How can one small protein grip a surface that is greasy, strongly positive and partly acidic all at once? That is the problem posed by this site on an Hpt domain-containing protein from Devosiaceae (the sequence used may be just one domain of it). Oily side chains want oily partners, arginines and lysines want negative charge, and glutamates want positive charge, so a binder has to put each kind of chemistry in its proper place. The binder here is a nanobody, a single antibody domain that makes contact mostly through three loops, CDR1, CDR2 and CDR3. These calls about binding, like the structures behind them, are computed by structure prediction; nobody has measured them.

Target sequence: MARSLEALFPAAYEAAARRRPIDLVHLAKQTLGDWALECEVMRMFDEVARTYFGRLEASTNSQELLVNLHALKGAASGVGAWGIVDMCKLAEHEVRQGDINPERIDDIAMTVEETRVFIAELLEDEPI
Starting nanobody: EVQLVESGGGLVQAGGSLRLSCVASGILDDDDVLAWYRQPPGNERDWVATIDSEESGYADSVKGRFTVSRDNAKNTLYLQMNSLEPEDTATYYCWDLLKRIWGQGTLVTVSS

Backbone model:
């Protein structure tokens, strides 16, 4: 019996149900609760996500898609944005199978936007 | 407006236990991310533990001795402190990460 993509990537298909775009307990463990460092990490992700998603949107072949998906996934993993990580994994699988789902890039775009809005709202009163 | 009030601090002998409470004047919801910090006398405020609706994380210095928990029905965050050592002497603060609100603190003194 053939496996569905949902059976292979269950976390990616559940990503939209997550309450927060960033796992803040994960981030506290990574930064030892240093709020200034947490803010720096989130600000760096905001810049990197904008850049890497822009490159992903501009990709014209599978090799570019895989490089840009990998870069976005790595940045998202560092900040605990597991929804982006899981969607990038699913997209990488689809690209490697030659079966790129156009809705997949839109799903990633929505998740990246939710994450960037969350960061902007959380940090709007924080001094640089 | 929401306020956080810690209680349960006091003097305890090394090896003893204390349970700290942090009561919110407003409603805590499942989306809140809550934490304990401590400030030893003359030192900076150090992270102790963070909890949300799904998981908790601890500083290495307190793992296995301290347990953070929450009871949203009572709008209360708890810190169970076991096997206390003199190095645990500090003012303990609760913090709501998303609202960026600190409590007033409760003093814990651990005597040798």
């Amino acid at each position: 019996m053939a496996r569905s993509l949902e059976a292979l990537f269950p976390a990616a298909y559940e990503a939209a149900a997550r309450r927060r775009p960033i796992d803040l307990v994960h981030l506290a463990k990574q930064t030892l609760g240093d709020w200034a460092l947490e803010c720096e990490v989130m600000r760096m992700f905001d810049e990197v996500a904008r850049t890497y998603f822009g490159r992903l949107e501009a990709s014209t072949n599978s090799q570019e898609l895989l490089v840009n998906l990998h870069a976005l996934k790595g940045a998202a993993s560092g900040v605990g944005a597991w929804g982006i990580v899981d969607m990038c994994k699913l997209a990488e699988h689809e690209v490697r199978q030659g079966d790129i789902n156009p809705e997949r890039i839109d799903d990633i775009a929505m998740t990246v936007e939710e994450t960037r809005v969350f960061i902007a709202e959380l940090l709007e009163d924080e001094p640089i | 407006e929401v306020q956080l009030v810690e209680s349960g601090g006091g003097l305890v002998q090394a090896g003893g236990s204390l349970r700290l409470s942090c009561v919110a004047s407003g409603i805590l919801d499942d989306d809140d991310v809550l934490a304990w910090y401590r400030q030893p006398p003359g030192n900076e405020r150090d992270w102790v533990a963070t909890i949300d609706s799904e998981e908790s994380g601890y500083a290495d210095s307190v793992k296995g001795r301290f347990t953070v928990s929450r009871d949203n029905a009572k709008n209360t965050l708890y810190l169970q402190m076991n096997s206390l050592e003199p190095e645990d002497t500090a003012t303990y603060y609760c913090w709501d990460l998303l609202k960026r609100i600190w409590g007033q603190g409760t003093l814990v003194t651990v005597s040798s």

Numbering simply counts along each chain, so it will not match the usual antibody schemes. On the target, Arg18, Arg19, Arg20 and Lys29 supply positive charge, with Asp23 among them. Leu24, Val25, Ala28, Trp35 and Leu122 supply greasy surface, and Glu38 and Glu126 are acidic. In the starting model, the binder's Asp52 pairs with the target's Arg20, its Val33 sits against Leu24, its framework Trp47 covers Ala28, Lys29, Leu32 and Gly33, and its Leu97 lies on Trp35. Each design below changes the current lead, which is replaced only when a design comes out ahead of it.

What should we expect from G57A/R100K? Gly57, in CDR2, only grazes the target's Val25 and Lys29. Arg100, in CDR3, hydrogen-bonds to the backbone of Leu122 and forms salt bridges with Asp125 and Glu126. This design comes out far ahead in the prediction and becomes the current lead. Ala57 now rests on Lys29, while Lys100 keeps the Leu122 hydrogen bond and the Glu126 salt bridge, and lies against both residues. Leu98 gains contact with Arg20, though Glu55 loses a salt bridge with Lys29. Lysine probably suits this spot because it is still positive beside an acidic residue, but the two mutations arrive together and the credit cannot be divided.

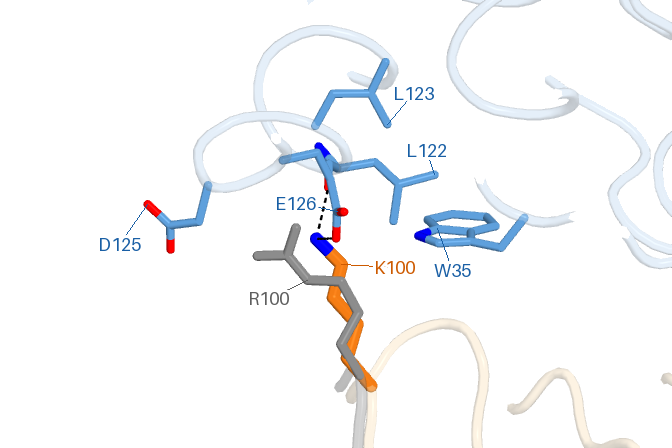
Close-up of R100K, with the old side chain in gray, the new one in orange and the target's Trp35, Leu122, Leu123, Asp125 and Glu126 in blue. Dashes in these pictures mark polar contacts in a single prediction; the text counts only contacts that most of the models share.

Suppose three CDR2 positions change at once, as I51Y/S53N/A57P. How does the loop cope? Ile51 has a slight contact with the target's Val25, Ser53 a slight one with Arg19, and Ala57 sits on Lys29. The design comes out behind in the prediction, so the lead stays. Tyr51 does no more than Ile51 did, Asn53 has no lasting contact, and Pro57 touches Val25 as well as Lys29. Elsewhere, Asp31 moves onto Arg20, but Trp47 loses Ala28 and Asp52 loses its salt bridge with Arg20. Losing that pairing of opposite charges is a likely part of the cost.

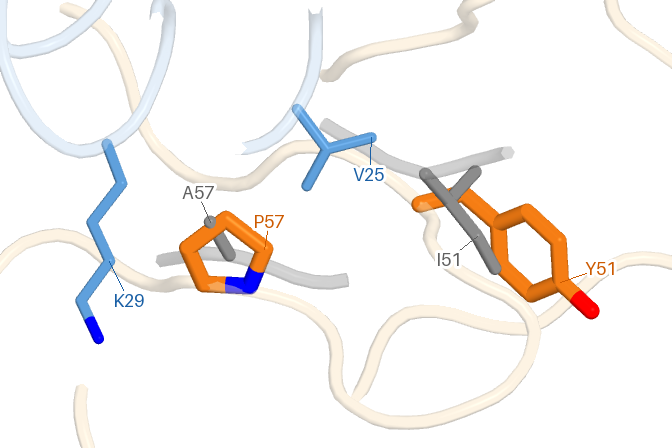
Close-up of A57P and I51Y, with the target's Val25 and Lys29.

Does D29S/S56T matter? In the lead, Asp29 of CDR1 has no steady contact with the target, and Ser56 of CDR2 only brushes Val25. The design comes out level with the lead in the prediction, and the lead is kept. Ser29 still touches nothing steadily, and Thr56 brushes Val25 just as serine did. Both are small changes at positions with little contact to lose, which probably explains the tie.

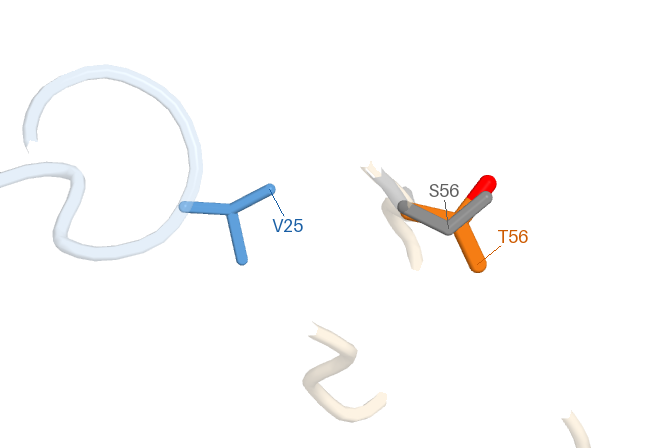
Close-up of S56T, with the target's Val25.

Now consider S53D/A57W/W95F, which spans CDR2 and CDR3. Ser53 lightly touches the target's Arg19, Ala57 sits on Lys29, and Trp95 lies against Trp35. What does the trio do? It comes out far behind in the prediction, and the lead is unchanged. The model no longer settles on a trustworthy placement, so there are no new contacts to interpret. Tryptophan is far bulkier than alanine and may not fit at position 57, but that is only a guess while three mutations share the result.

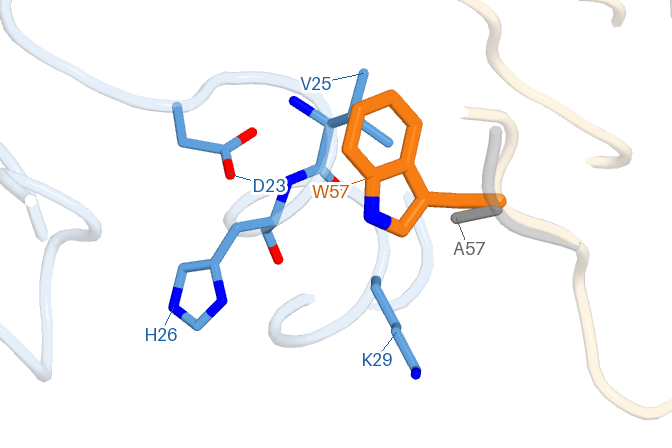
Close-up of A57W laid onto the earlier design's pose, with the target's Asp23, Val25, His26 and Lys29.

Would more greasy bulk help, as in V33L/E55F? Val33 of CDR1 sits on the target's Leu24. Glu55 of CDR2 lies against Val25, but is also close to Asp23, which shares its negative charge. The design comes out far behind in the prediction, leaving the lead in place. Yet Leu33 still meets Leu24, and Phe55 still meets Val25; the one listed loss is Leu98's contact with Arg20. These contacts do not account for so large a drop, and nothing here says which mutation is responsible.

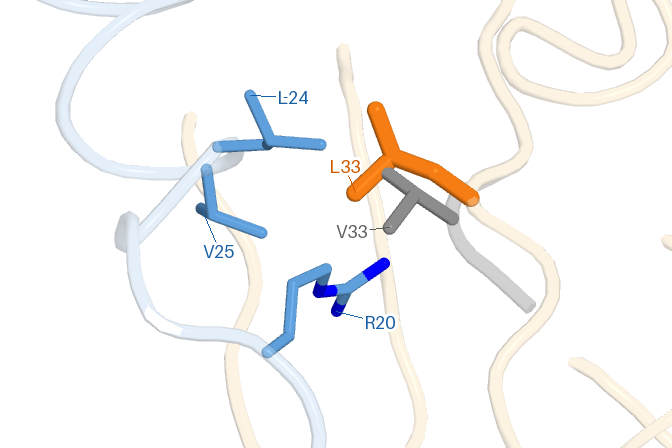
Close-up of V33L, with the target's Arg20, Leu24 and Val25.

What if position 55 takes a different aromatic, in E55Y/S56T? Once more, Glu55 starts against the target's Val25 and uncomfortably near Asp23, while Ser56 only brushes Val25. In the prediction this one comes out neither ahead nor behind, and the lead carries on. Tyr55 touches both Asp23 and Val25, and Thr56 behaves as serine did. Leu98 loses Arg20 here too, so that loss alone need not be costly. Tyrosine has no negative charge to set against Asp23, which may make up for giving up the glutamate.

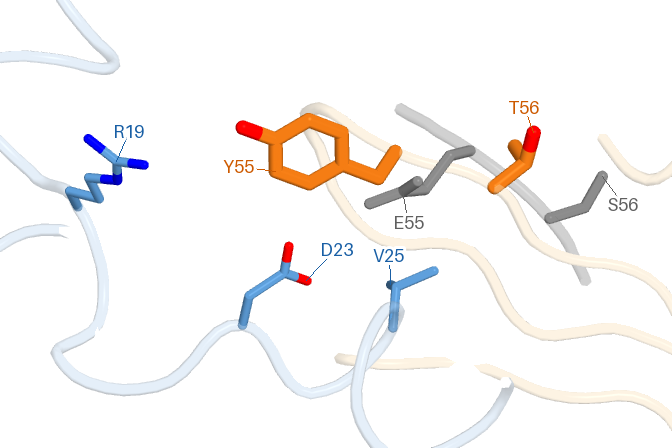
Close-up of E55Y and S56T, with the target's Arg19, Asp23 and Val25.

How much rests on the lysine in CDR3? I51T/K100T offers a clue. Ile51 barely reaches the target's Val25, whereas Lys100 hydrogen-bonds to the backbone of Leu122, pairs with Glu126 and lies against both. The design comes out far behind in the prediction, and the lead holds. Thr51 keeps the same faint touch on Val25, but Thr100 has no steady contact at all; Val33 picks up Arg20. Threonine is shorter and uncharged, so it cannot replace the salt bridge, and this is the likeliest reason for the fall.

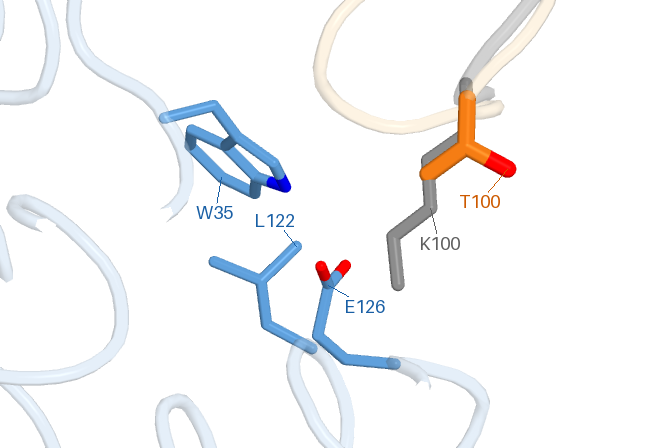
Close-up of K100T, with the target's Trp35, Leu122 and Glu126.

Can two acidic residues be neutralized, as in D30N/E55M? Asp30 of CDR1 makes a hydrogen bond from its backbone to the target's Arg19, and Glu55 sits between Val25 and the like-charged Asp23. The result comes out about even in the prediction, and the lead remains. Asn30 keeps only a light touch on Arg19, and Met55 a light touch on Val25. Contacts thin out without a visible penalty; perhaps relief from the repulsion near Asp23 offsets the loss.

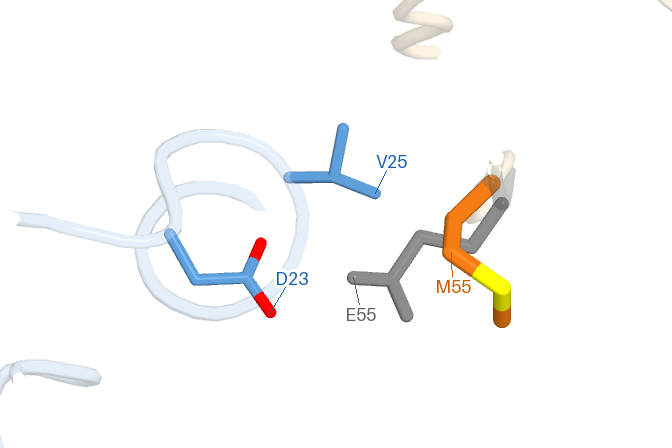
Close-up of E55M, with the target's Asp23 and Val25.

What follows from D31Y/A57M/W95I? Asp31 of CDR1 pairs with the target's Arg19 and hydrogen-bonds to Arg20 through its backbone, Ala57 rests on Lys29, and Trp95 lies on Trp35. This design comes out far behind in the prediction, so the lead does not change. Tyr31 keeps the backbone hydrogen bond and leans on Arg20, but the salt bridge is gone. Met57 covers Val25 and Lys29, while Ile95 loses its hold on Trp35. Lys100 also loses its salt bridge with Glu126. Fewer opposite-charge pairs would plausibly weaken the predicted binding, though the blame cannot be assigned to one mutation.

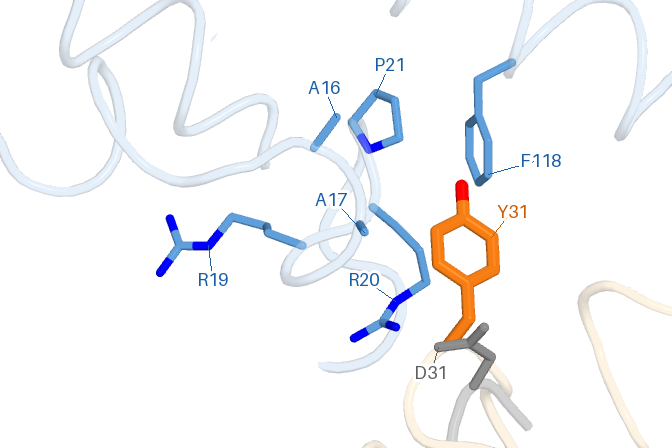
Close-up of D31Y, with the target's Ala16, Ala17, Arg19, Arg20, Pro21 and Phe118.

Could a greasy side chain serve at position 100, as in I51F/K100I? Ile51 offers the target's Val25 only a slight contact; Lys100 holds Leu122 and Glu126. The design comes out far behind in the prediction, and the lead stands. No dependable pose emerges, so neither Phe51 nor Ile100 has contacts to discuss. Isoleucine can match Leu122's greasiness but cannot answer Glu126's charge, a reasonable suspicion rather than a demonstrated cause.

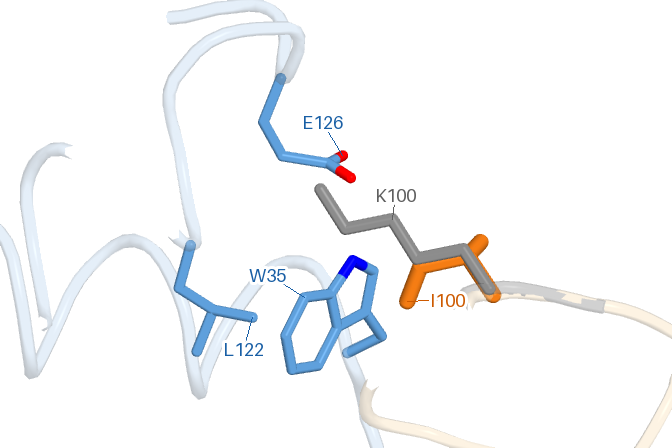
Close-up of K100I laid onto the earlier design's pose, with the target's Trp35, Leu122 and Glu126.

And a large aromatic there, in V33Q/A57W/K100W? Val33 sits on the target's Leu24, Ala57 on Lys29, and Lys100 on Leu122 and Glu126, with its hydrogen bond and salt bridge. Far behind is where this one comes out in the prediction, and the lead persists. Again the placement cannot be relied on. Polar glutamine is a poor match for greasy Leu24, and tryptophan has no charge for Glu126; either could contribute, and the design cannot separate them.

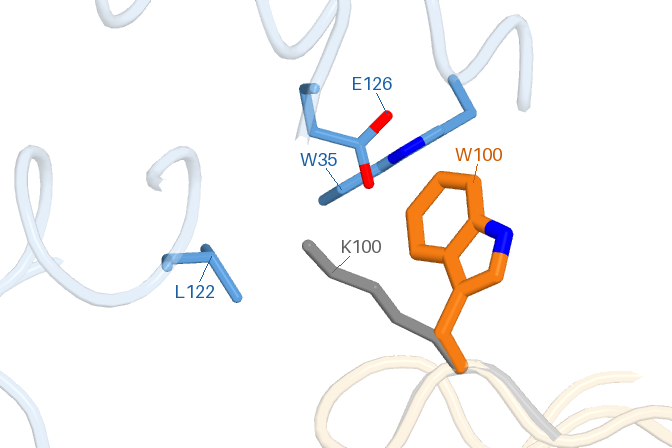
Close-up of K100W laid onto the earlier design's pose, with the target's Trp35, Leu122 and Glu126.

What happens when three charges go together, in D52N/E55Q/K100M? Asp52 pairs with the target's Arg20 and touches Val25, with Asp23 close by. Glu55 lies on Val25, also near Asp23, and Lys100 holds Leu122 and Glu126. The design comes out far behind in the prediction; the lead is retained. The nanobody now docks differently. Asn52 and Gln55 meet Leu32, with Gln55 hydrogen-bonding to its backbone, and Met100 lies among Val41, Met44, Phe45, Val48 and Val79. With its charges removed, the binder may have less to hold it at the original site.

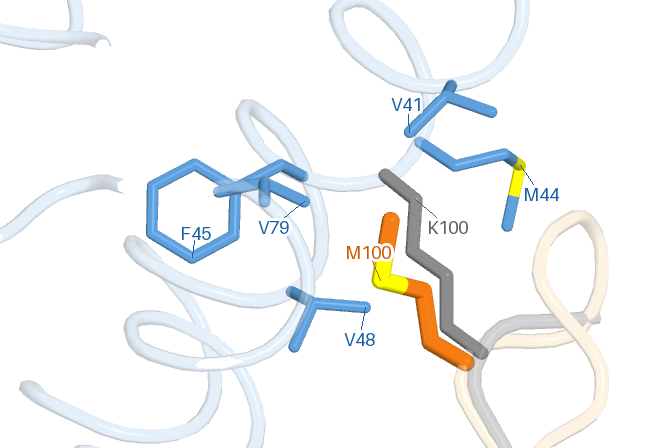
Close-up of K100M with the old binder laid onto the new pose, and the target's Val41, Met44, Phe45, Val48 and Val79.

Take L98Y/K100L, both in CDR3: what do they do? Leu98 lies against the target's Arg20, and Lys100 makes its usual contacts with Leu122 and Glu126. The pair comes out far behind in the prediction, and the lead is not displaced. With no reliable pose, the new contacts are unknown. Leucine is close to lysine in bulk but lacks its charge, so an unanswered Glu126 is a fair inference, with L98Y as a possible accomplice.

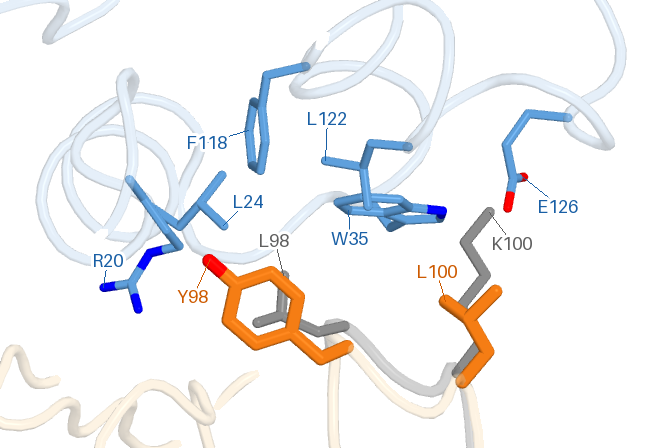
Close-up of K100L and L98Y laid onto the earlier design's pose, with the target's Arg20, Leu24, Trp35, Phe118, Leu122 and Glu126.

Two acidic residues in CDR1 and one in CDR2 change in D29S/D32Y/E54F. What is at stake? Asp29 and Asp32 have no steady contact with the target, and Glu54 just grazes Arg19. The design comes out ahead in the prediction, by a clear margin, and becomes the current lead. Phe54 now lies on Arg19, and Tyr32 lightly touches Arg20. Asp31 exchanges its backbone hydrogen bond to Arg20 for a salt bridge with the same residue. An aromatic ring can sit well against an arginine, which may favor Phe54, but no design tests these mutations separately.

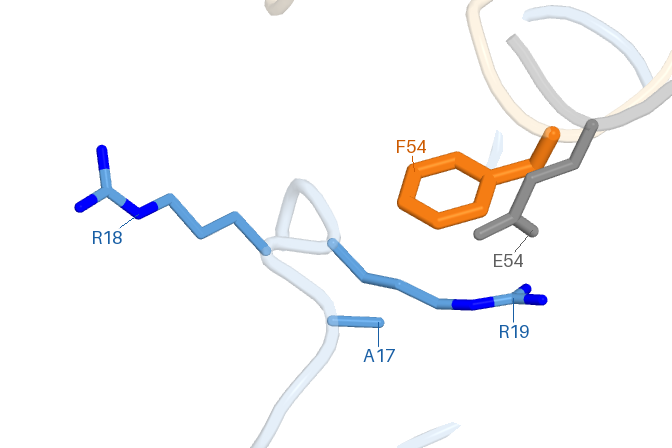
Close-up of E54F, with the target's Ala17, Arg18 and Arg19.

What does D31S/K100Y do to this new lead? Asp31 now has its salt bridge with the target's Arg20, and Lys100 touches Trp35 as well as Leu122 and Glu126, keeping its hydrogen bond and salt bridge. The design comes out far behind in the prediction, so the lead is not replaced. The model offers no pose worth reading. Both mutations remove a charge that had an opposite partner, which probably matters, though their shares are unknown.

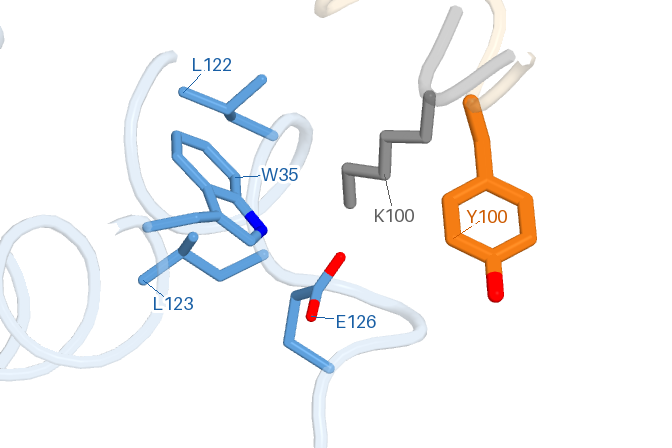
Close-up of K100Y laid onto the earlier design's pose, with the target's Trp35, Leu122, Leu123 and Glu126.

How does the interface respond to Y32P/Y58P/L97D? Tyr32 has a faint contact with the target's Arg20, Tyr58 a faint one with Lys29, and Leu97 lies on Trp35. The design comes out behind in the prediction, and the lead survives. Pro32 still grazes Arg20, Pro58 loses Lys29, and Asp31 regains a backbone hydrogen bond to Arg20. Asp97 stays on Trp35 but is now near Glu38. Two negative charges close together are a likely drawback, though the prolines may contribute.

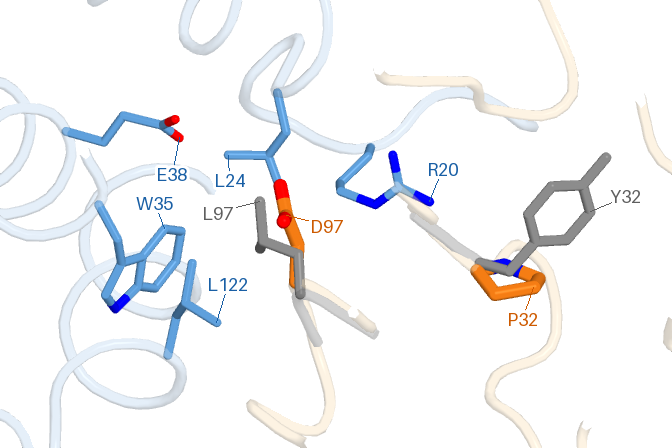
Close-up of L97D and Y32P, with the target's Arg20, Leu24, Trp35, Glu38 and Leu122.

Is a larger, aromatic residue any better suited to position 97, in Y32N/I51A/L97Y? Tyr32 lightly touches the target's Arg20, Ile51 lightly touches Val25, and Leu97 covers Trp35. In the prediction the design comes out behind, and the lead goes forward unchanged. Tyr97 actually reaches both Leu24 and Trp35, Asp31 gains a backbone hydrogen bond to Arg20, Val33 touches Arg20, and Leu98 finds Phe118. Against that, Trp47 loses Lys29 and Lys100 loses Leu122. Perhaps the bulkier Tyr97 disturbs its neighbors, but the contacts do not settle the matter.

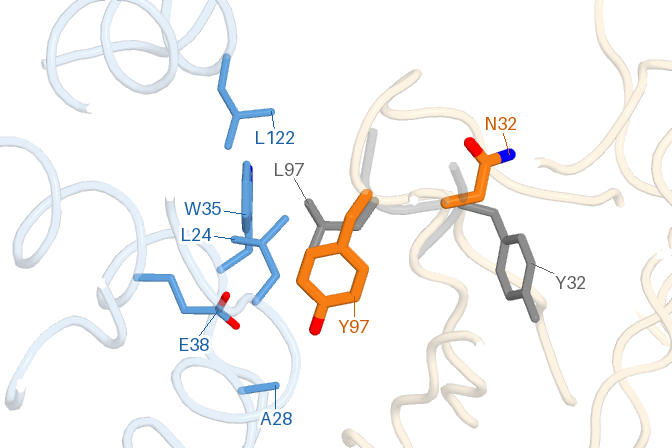
Close-up of L97Y and Y32N, with the target's Leu24, Ala28, Trp35, Glu38 and Leu122.

Finally, what does reversing a charge do, in Y32L/D52K? Tyr32 makes a light contact with the target's Arg20; Asp52 forms a salt bridge with Arg20 and touches Val25, with Asp23 nearby. The design comes out far behind in the prediction, and the lead stays where it is. No trustworthy pose remains to show what Leu32 or Lys52 would touch. A lysine facing Arg20 would swap attraction for repulsion, the most natural explanation, although Y32L is present too.

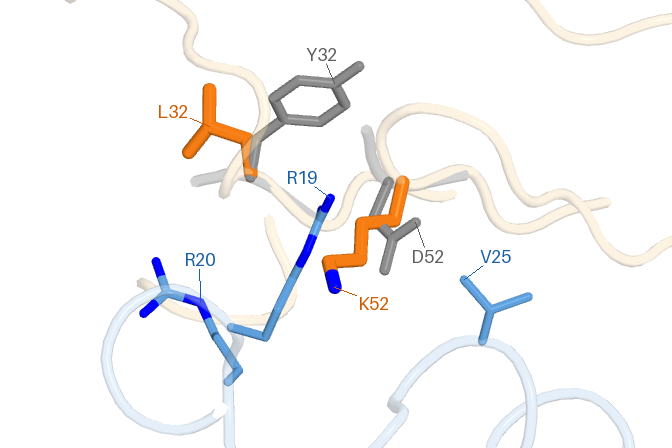
Close-up of D52K and Y32L, with the target's Arg19, Arg20 and Val25.

The best design overall is therefore the one that introduced D29S/D32Y/E54F on top of G57A/R100K. It comes out far ahead of the starting nanobody in the prediction, and its modelled interface is confident.

Best design: EVQLVESGGGLVQAGGSLRLSCVASGILSDDYVLAWYRQPPGNERDWVATIDSFESAYADSVKGRFTVSRDNAKNTLYLQMNSLEPEDTATYYCWDLLKKIWGQGTLVTVSS

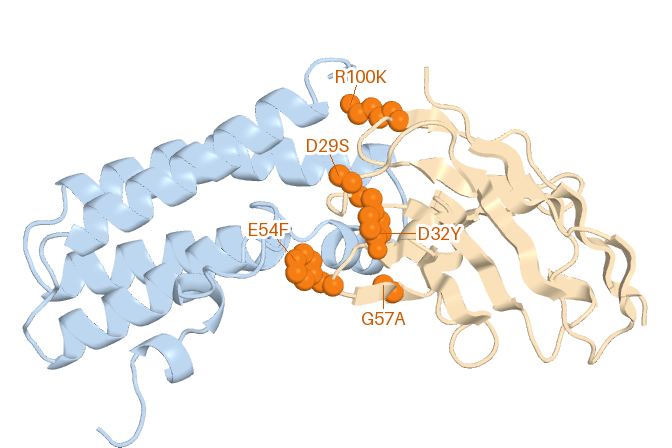
The whole final complex, with the target in pale blue, the binder in pale orange and the side chains that differ from the start as orange spheres.

So what does this target want from a binder, as far as the predictions go? They favor negative charge facing the arginines: Asp52 and Asp31 both pair with Arg20 in the best design, and every design that changes either one falls far behind, always with other mutations present. They favor a lysine at position 100, where it meets Leu122 and Glu126. Threonine, isoleucine, tryptophan, methionine, leucine and tyrosine all appear there only in designs that fall far behind, again never alone.

The greasy contacts count too. Val33 on Leu24, and Trp95 and Leu97 on Trp35, are best left as they are, since every design that changes them falls behind, though none isolates them. Trp47, Tyr37 and Thr50 also contribute contacts, but were never varied. Position 57 appears to suit a small alanine beside Lys29; proline, methionine and tryptophan occur there only in designs that fall behind. Phe54 against Arg19 is promising, but it has been seen only alongside two other changes.

Position 55 is more forgiving: tyrosine and methionine each leave the prediction about level, while phenylalanine and glutamine appear in designs that do much worse for reasons that remain unclear. What the predictions advise against is positive charge facing Arg20, negative charge near Glu38, and trading the lysine at position 100 for an uncharged residue, however well it might suit the greasy surface nearby.